# Shaping a minibinder against ribosomal RNA large subunit methyltransferase H

The starting design is a helical minibinder of 91 residues with no reliably modelled position on its target, ribosomal RNA large subunit methyltransferase H.

Target sequence: MRWRIVAVGKPRLSYARDGIDEYLARLRNFGTIEVETVKASTQDKEGKALLEKSEGCFRLVMDERGKMFTSRAFSTELEKIELHPKKPCALIVGGADGLIPAVREKADLIWSLTTGTLQHELALVVALEQIYRACTIKAGLPYHRD

Starting binder: DSEDDEELERQVEELRREAWESPDMNAARLVAFLFLAALIVRAYRRGEGISPESLEAARAMKRIVRRMYQEDPDEIFLRAYFILRRLEELS

Backbone model:
Amino acid sequence: MRWRIVAVGKPRLSYARDGIDEYLARLRNFGTIEVETVKASTQDKEGKALLEKSEGCFRLVMDERGKMFTSRAFSTELEKIELHPKKPCALIVGGADGLIPAVREKADLIWSLTTGTLQHELALVVALEQIYRACTIKAGLPYHRD
Amino acid sequence: DSEDDEELERQVEELRREAWESPDMNAARLVAFLFLAALIVRAYRRGEGISPESLEAARAMKRIVRRMYQEDPDEIFLRAYFILRRLEELS
């Protein structure tokens, strides 16, 4: 699978950087991953840039109003996305102030990790871990730790 | 105390393994929370302290896990709740 991570800002928390780097390295065993960073700014500017950097992609948007999945159901969703030829999947993570409606309106799938709100760079760490978990399920592999 | 902090990290990792094997939706989300908890404990043990952002994250995860327990009183959520409370107490 071809991934594009489109996220607002760079992680400021050392452990968020570590977690992101760890799971990006693990995910590269299952496909290609490109990271596109959007500069933190106004909601409108962030939203426009998120859409520009995800043009031509299947847009998987992180938002608390989205669907929640079991790991098995999410692996099935990723399999469905992979059956569509030739599009990268863009994981879209908004900034501190969230997403403008236009981003949600143009999403192909809106994904919620939880019923509560996580800070955006922590949401990215969690999302990458959950994608890796789904990839191991798809491949019939045990989940590897450290 | 470094022995207590090391035990906390082991407890987090053990609970993460248990949560990983559960087919339940809330257990799958718990894995992600426990992964974050492990990262926070590792940073703390490296001497980085507990940042305000980490403290807020621990509080948020604790509230969510408490709600999970109220909806489904599985002991795994209660154990996670106490781990997250210990993260708050490191500050």

All structures here are computed, so every effect on binding is a prediction rather than a measurement. Each mutant is made from, and compared with, the best design so far, called the incumbent. Residues belong to the binder unless marked as the target's.

## Across the helices and loops

What does p.Arg17Glu/p.Arg46Leu/p.Glu48Asp do?

It comes out behind in the prediction. The swaps remove positive charges from helices 1 and 2 and shorten a loop acid. Neither design has a dependable placement, so contacts cannot explain the difference.

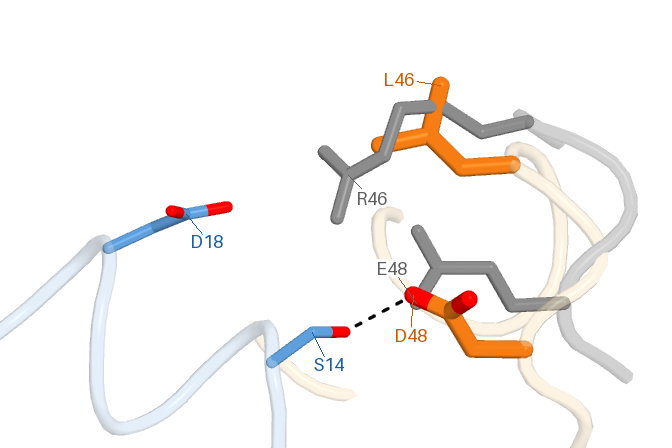
The swaps p.Arg46Leu/p.Glu48Asp, with old side chains gray, new ones orange, and target Ser14 and Asp18 blue. Only one of the repeated predictions is pictured each time, with dashes for its possible hydrogen bonds; the discussion ignores those that don't recur across predictions.

How does p.Arg16Tyr/p.Trp20Met/p.Ala43Gln fare?

This mutant also falls behind in the prediction. Helix 1 gains an aromatic ring, the following loop loses one, and helix 2 gains an amide, without settling the binder anywhere.

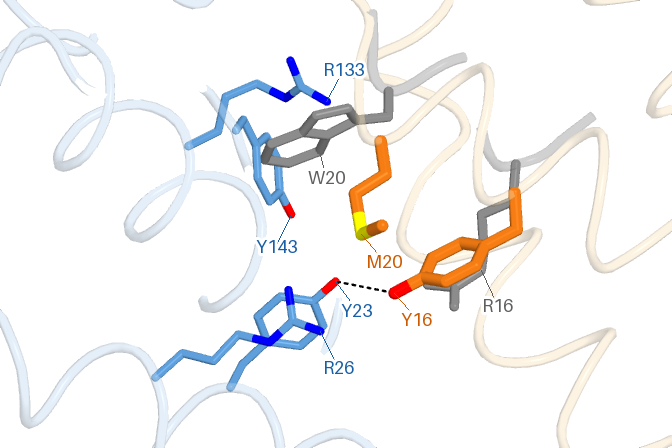
The swaps p.Arg16Tyr/p.Trp20Met with target Tyr23, Arg26, Arg133 and Tyr143, the old binder overlaid on the new pose.

What about p.Glu48Asn/p.Ala60Glu?

The prediction puts it behind. A negative charge effectively moves from a loop to helix 3, and the binder's position stays uncertain.

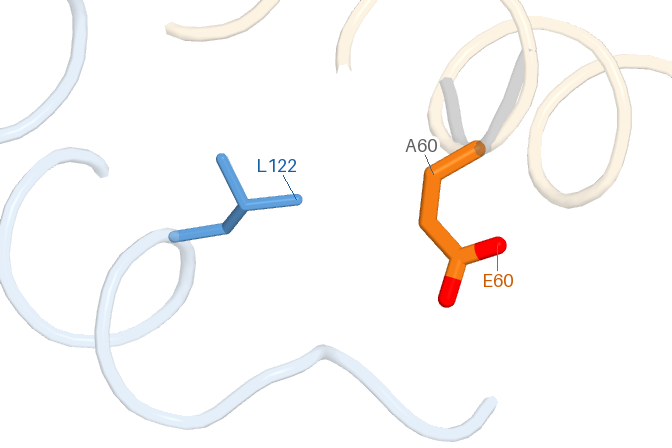
The swap p.Ala60Glu with target Leu122, the old binder overlaid on the new pose.

Where does p.Trp20Tyr/p.Phe35Arg/p.Leu36Ile land?

It lands behind the start in the prediction. Putting a charge into a hydrophobic stretch of helix 2 may be costly, but there is no trustworthy interface to check that against.

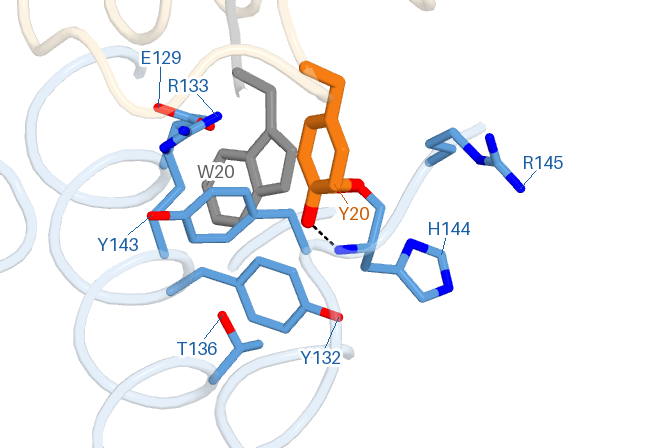
The swap p.Trp20Tyr among target residues including Glu129, Arg133 and Tyr143.

What follows from p.Glu13Arg/p.Leu39Tyr/p.Ser54Thr?

Again the mutant comes out behind in the prediction. A charge reversal in helix 1, a ring in helix 2 and an extra methyl in helix 3 leave the docking unresolved.

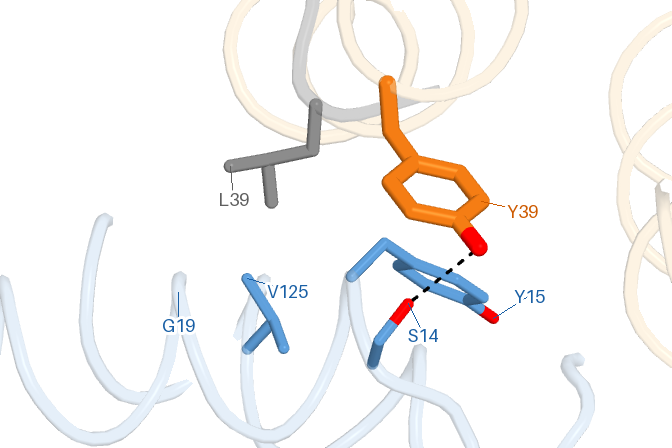
The swap p.Leu39Tyr with target Ser14, Tyr15, Gly19 and Val125.

How does p.Glu13Asp/p.Ala19Phe/p.Phe33Glu compare?

It is behind in the prediction, so the start remains the incumbent. Helix 1 gains a ring and helix 2 trades one for an acid, with no reliable contacts to interpret.

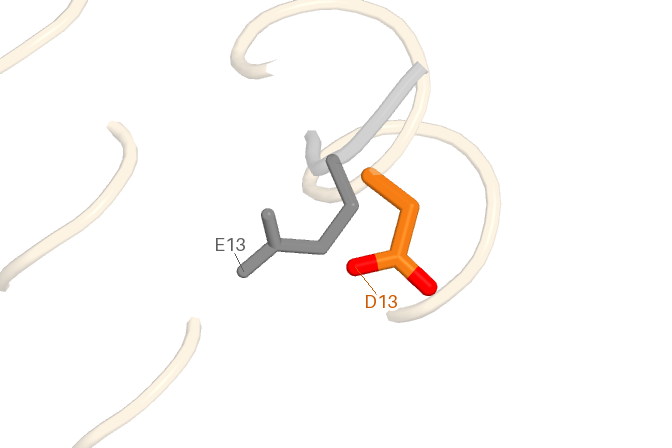
The swap p.Glu13Asp, the old binder overlaid on the new pose, with no target residue near enough to draw.

## Helix 2 and the loop before it

What happens with p.Val31Gln alone?

It comes out ahead in the prediction and becomes the incumbent. The binder now takes a definite position, with Gln31 of helix 2 lying against target Arg133. A longer, polar side chain plausibly suits that charged neighbour better than valine does. As the only swap, it earns the credit.

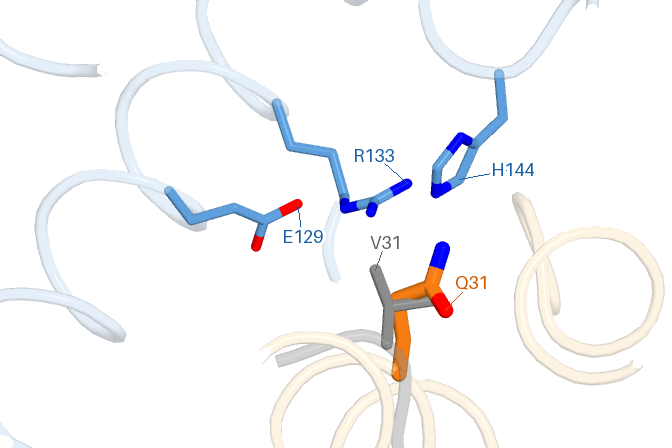
The swap p.Val31Gln with target Glu129, Arg133 and His144.

What does p.Phe35Tyr/p.Leu36Phe/p.Ile64Val bring?

The mutant drops far behind in the prediction. In the incumbent, Phe35 rests on target Tyr23, Val125, Val126 and Glu129, and Leu36 on target Leu122 and Val126, while Ile64 of helix 3 only grazes the surface. After the swaps, that placement is lost. An added hydroxyl and a bulkier neighbour may overcrowd this largely hydrophobic patch.

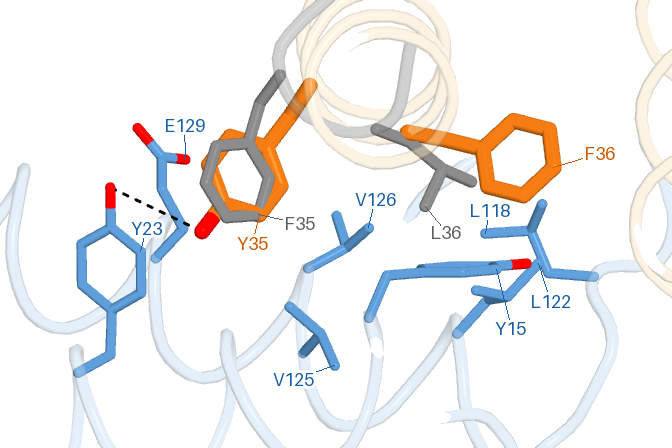
The swaps p.Phe35Tyr/p.Leu36Phe among target residues including Tyr23, Leu122, Val125 and Val126.

And p.Asp24Thr?

It comes out about level in the prediction and is not kept. Either loop residue just brushes target Thr70. New contacts elsewhere, including a salt bridge from Arg16 to target Glu129, bring no clear advantage.

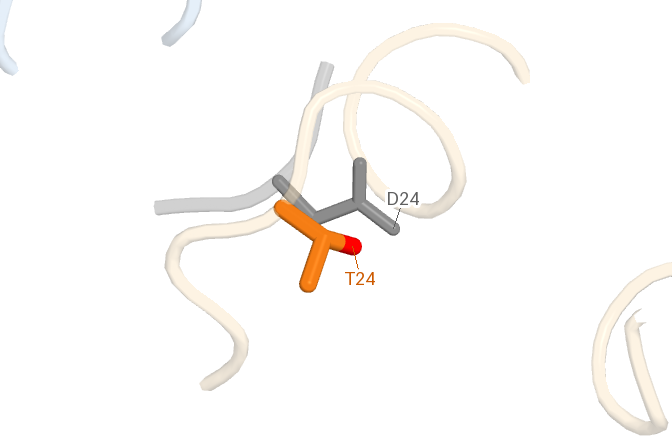
The swap p.Asp24Thr, with no target residue within drawing range.

How does p.Pro23Asn/p.Ala28Ser turn out?

The pair moves ahead in the prediction and is carried forward. Both old residues only skimmed the target. Now Asn23 in the loop leans on target Arg72, while Ser28 in helix 2 meets target Thr70 and hydrogen-bonds to the backbone of target Ser71. These gains seem to outweigh lost packing between Ser54 and target Tyr15, though neither swap is tested alone.

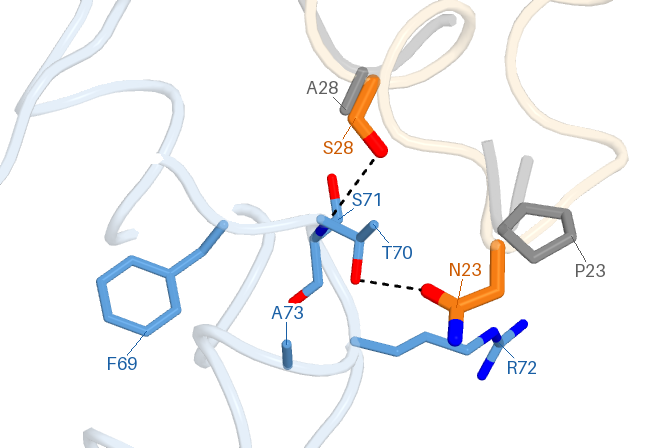
The swaps p.Pro23Asn/p.Ala28Ser beside the target stretch from Phe69 to Ala73.

## The central helix and its flanks

What is the effect of p.Arg17Trp/p.Ala32Thr/p.Glu53Ser?

Ahead in the prediction, this mutant becomes the incumbent. Arg17 in helix 1 sat near the like charge of target Arg145, whereas Trp17 packs against target Arg145 and Tyr143, probably relieving repulsion. In helix 2, Thr32 turns alanine's marginal contacts into packing with target Val126 and a hydrogen bond to target Gln130.

Ser53 in helix 3 largely gives up glutamate's contact with target Leu13 and Gln119. Elsewhere, Ser22 gains hydrogen bonds to target Arg72, one of them between backbones. The credit belongs to the set.

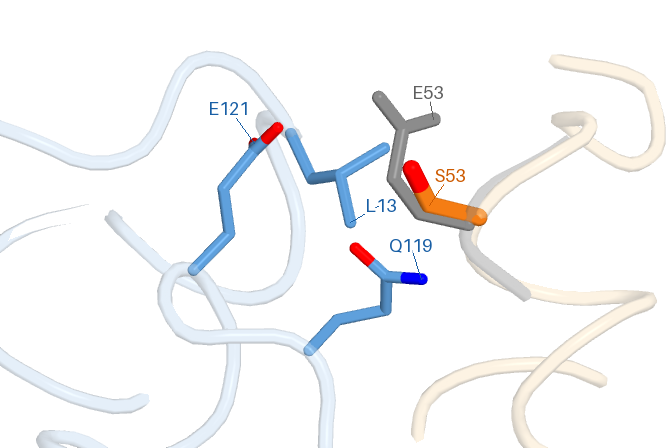
The swap p.Glu53Ser with target Leu13, Gln119 and Glu121.

Where does p.Arg16Trp/p.Trp20Val/p.Ser54Trp stand?

The prediction leaves it far behind. Trp16 trades a hydrogen bond to target Tyr143 for packing, and the smaller Val20 keeps target Arg133 but no longer reaches that tyrosine. Trp54 forfeits serine's hydrogen bond to target Tyr15 and finds no lasting partner. Ser22 and Asn23 also lose their hydrogen bonds to target Arg72, so the damage may be spread widely.

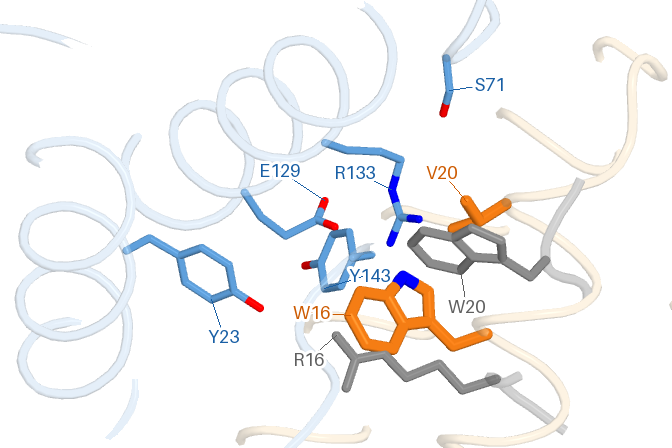
The swaps p.Arg16Trp/p.Trp20Val among target residues including Glu129, Arg133 and Tyr143.

What comes of p.Ser28Glu/p.Arg29Glu/p.Arg42Pro?

It comes out far behind in the prediction, and the binder can no longer be placed reliably. Ser28 had hydrogen-bonded to target Ser71 and Arg29 to target Thr115, while Arg42 made only faint contact. Glutamate may be too large for position 28, and proline may disrupt helix 2, but the effects cannot be separated.

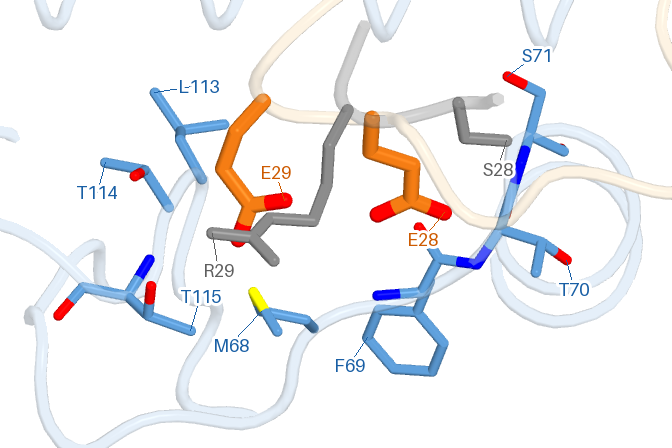
The swaps p.Ser28Glu/p.Arg29Glu near target Thr70, Ser71, Thr114 and Thr115, the mutant overlaid on the earlier pose.

How about p.Trp17Asp/p.Met25Gln/p.Phe35His?

This mutant ends far behind in the prediction, with no settled position. Three packing residues become more polar at once: Trp17 by target Tyr143, Met25 on target Met68, Phe69 and Thr70, and Phe35 by target Tyr23 and Val125. Losing so much hydrophobic surface is a likely cause.

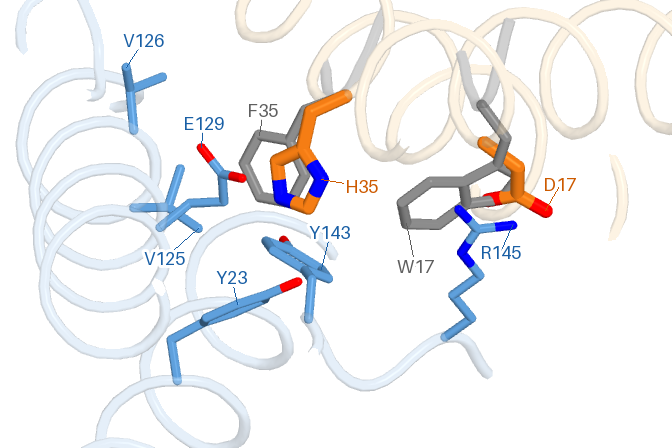
The swaps p.Trp17Asp/p.Phe35His near target Tyr23, Val125, Tyr143 and Arg145, the mutant overlaid on the earlier pose.

What does p.Asn23Glu/p.Ser54Glu do?

It falls far behind in the prediction. Glu23 gains a salt bridge to target Arg72, but Ser22 loses its hydrogen bonds to that arginine. Glu54 touches target Tyr15 without serine's hydrogen bond, and Met25 leaves target Met68. A new charge pair apparently cannot replace the loop's earlier fit.

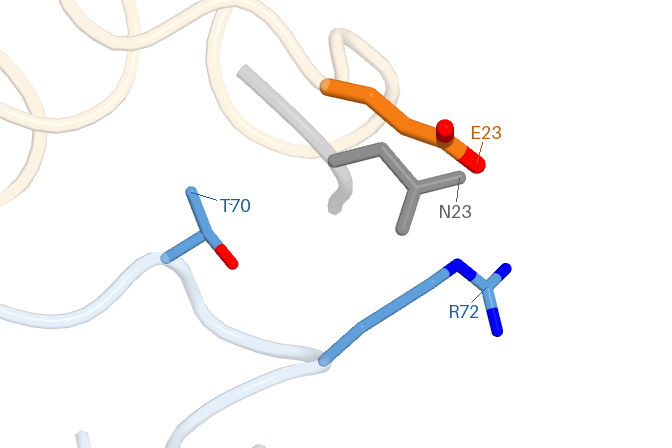
The swap p.Asn23Glu with target Thr70 and Arg72.

How does p.Trp17Arg/p.Thr32Ala/p.Ser54Ala fare?

In the prediction it is far behind the incumbent. The two reversions remove tryptophan's packing on target Tyr143 and Arg145 and threonine's hydrogen bond to target Gln130. Ala54 still engages target Tyr15, but the bonds from Ser22 to target Arg72 vanish again. This supports the value of Trp17 and Thr32 without isolating either.

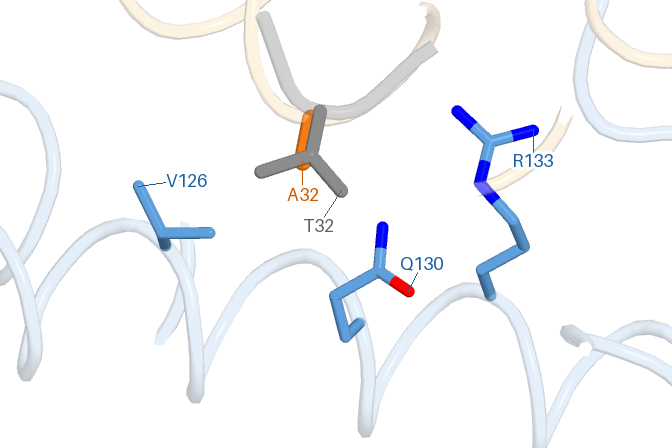
The swap p.Thr32Ala with target Val126, Gln130 and Arg133.

What happens with p.Arg29Glu/p.Phe35Met/p.Ala57Leu?

The mutant comes out ahead in the prediction, and all three swaps are kept. Glu29 retains a hydrogen bond to target Thr115, adds one to its backbone, and packs against target Thr114 and Thr115. Flexible Met35 keeps phenylalanine's partners and also reaches target Val126. In helix 3, Leu57 rests on target Leu122, which alanine hardly reached.

Better filling of the hydrophobic patch is a plausible reason. The result also suggests that Glu29 was not the main problem when it accompanied Glu28 and Pro42.

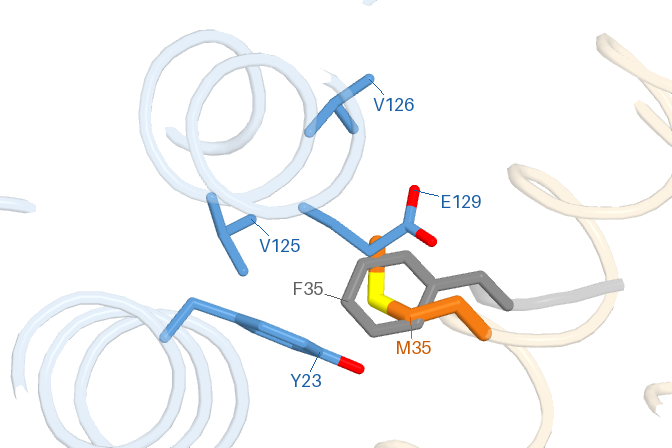
The swap p.Phe35Met with target Tyr23, Val125, Val126 and Glu129.

## The whole interface

This last mutant is the best overall, far ahead of the start in the prediction and with a confidently modelled interface. It carries p.Arg17Trp/p.Pro23Asn/p.Ala28Ser/p.Arg29Glu/p.Val31Gln/p.Ala32Thr/p.Phe35Met/p.Glu53Ser/p.Ala57Leu.

Final binder: DSEDDEELERQVEELRWEAWESNDMNASELQTFLMLAALIVRAYRRGEGISPSSLELARAMKRIVRRMYQEDPDEIFLRAYFILRRLEELS

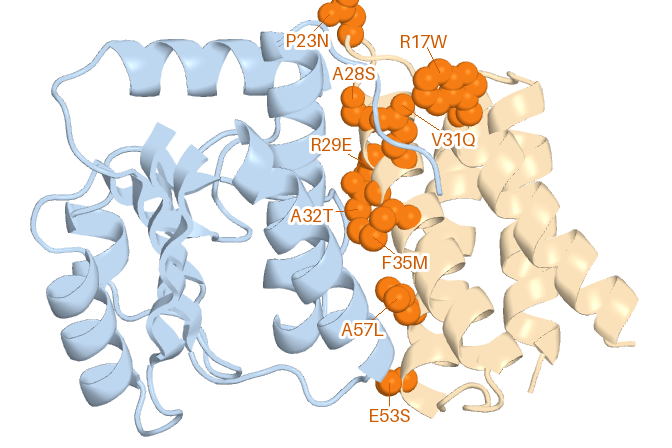
The final complex, target pale blue and binder pale orange, with side chains that differ from the start as orange spheres.

The predictions favor an interface built around helix 2. Its nonaromatic hydrophobic residues Met35 and Leu36, joined by Leu57 from helix 3, cover target Leu122, Val125 and Val126. Leu39 and Ile40 meet target Tyr15, and Met25 lies along target Met68 to Thr70. Polar side chains supply hydrogen bonds: small Ser28 to target Ser71, Glu29 to target Thr115, Gln31 to target Arg133, and Thr32 to target Gln130 and Arg133.

At the edges, the favored design has large aromatics, Trp17 and Trp20, against target Tyr143, and neutral polar Ser22 and Asn23 bonded to target Arg72. Arg42 and Arg46 form salt bridges with target Glu22 and Asp18, respectively.

The cautions are inferences from grouped swaps. The predictions disfavor more polar side chains at 25 and 35, extra bulk at 28 and 36, charge at 17, a small residue at 20, proline within helix 2, and changes that break the hydrogen bonds between Ser22 and target Arg72.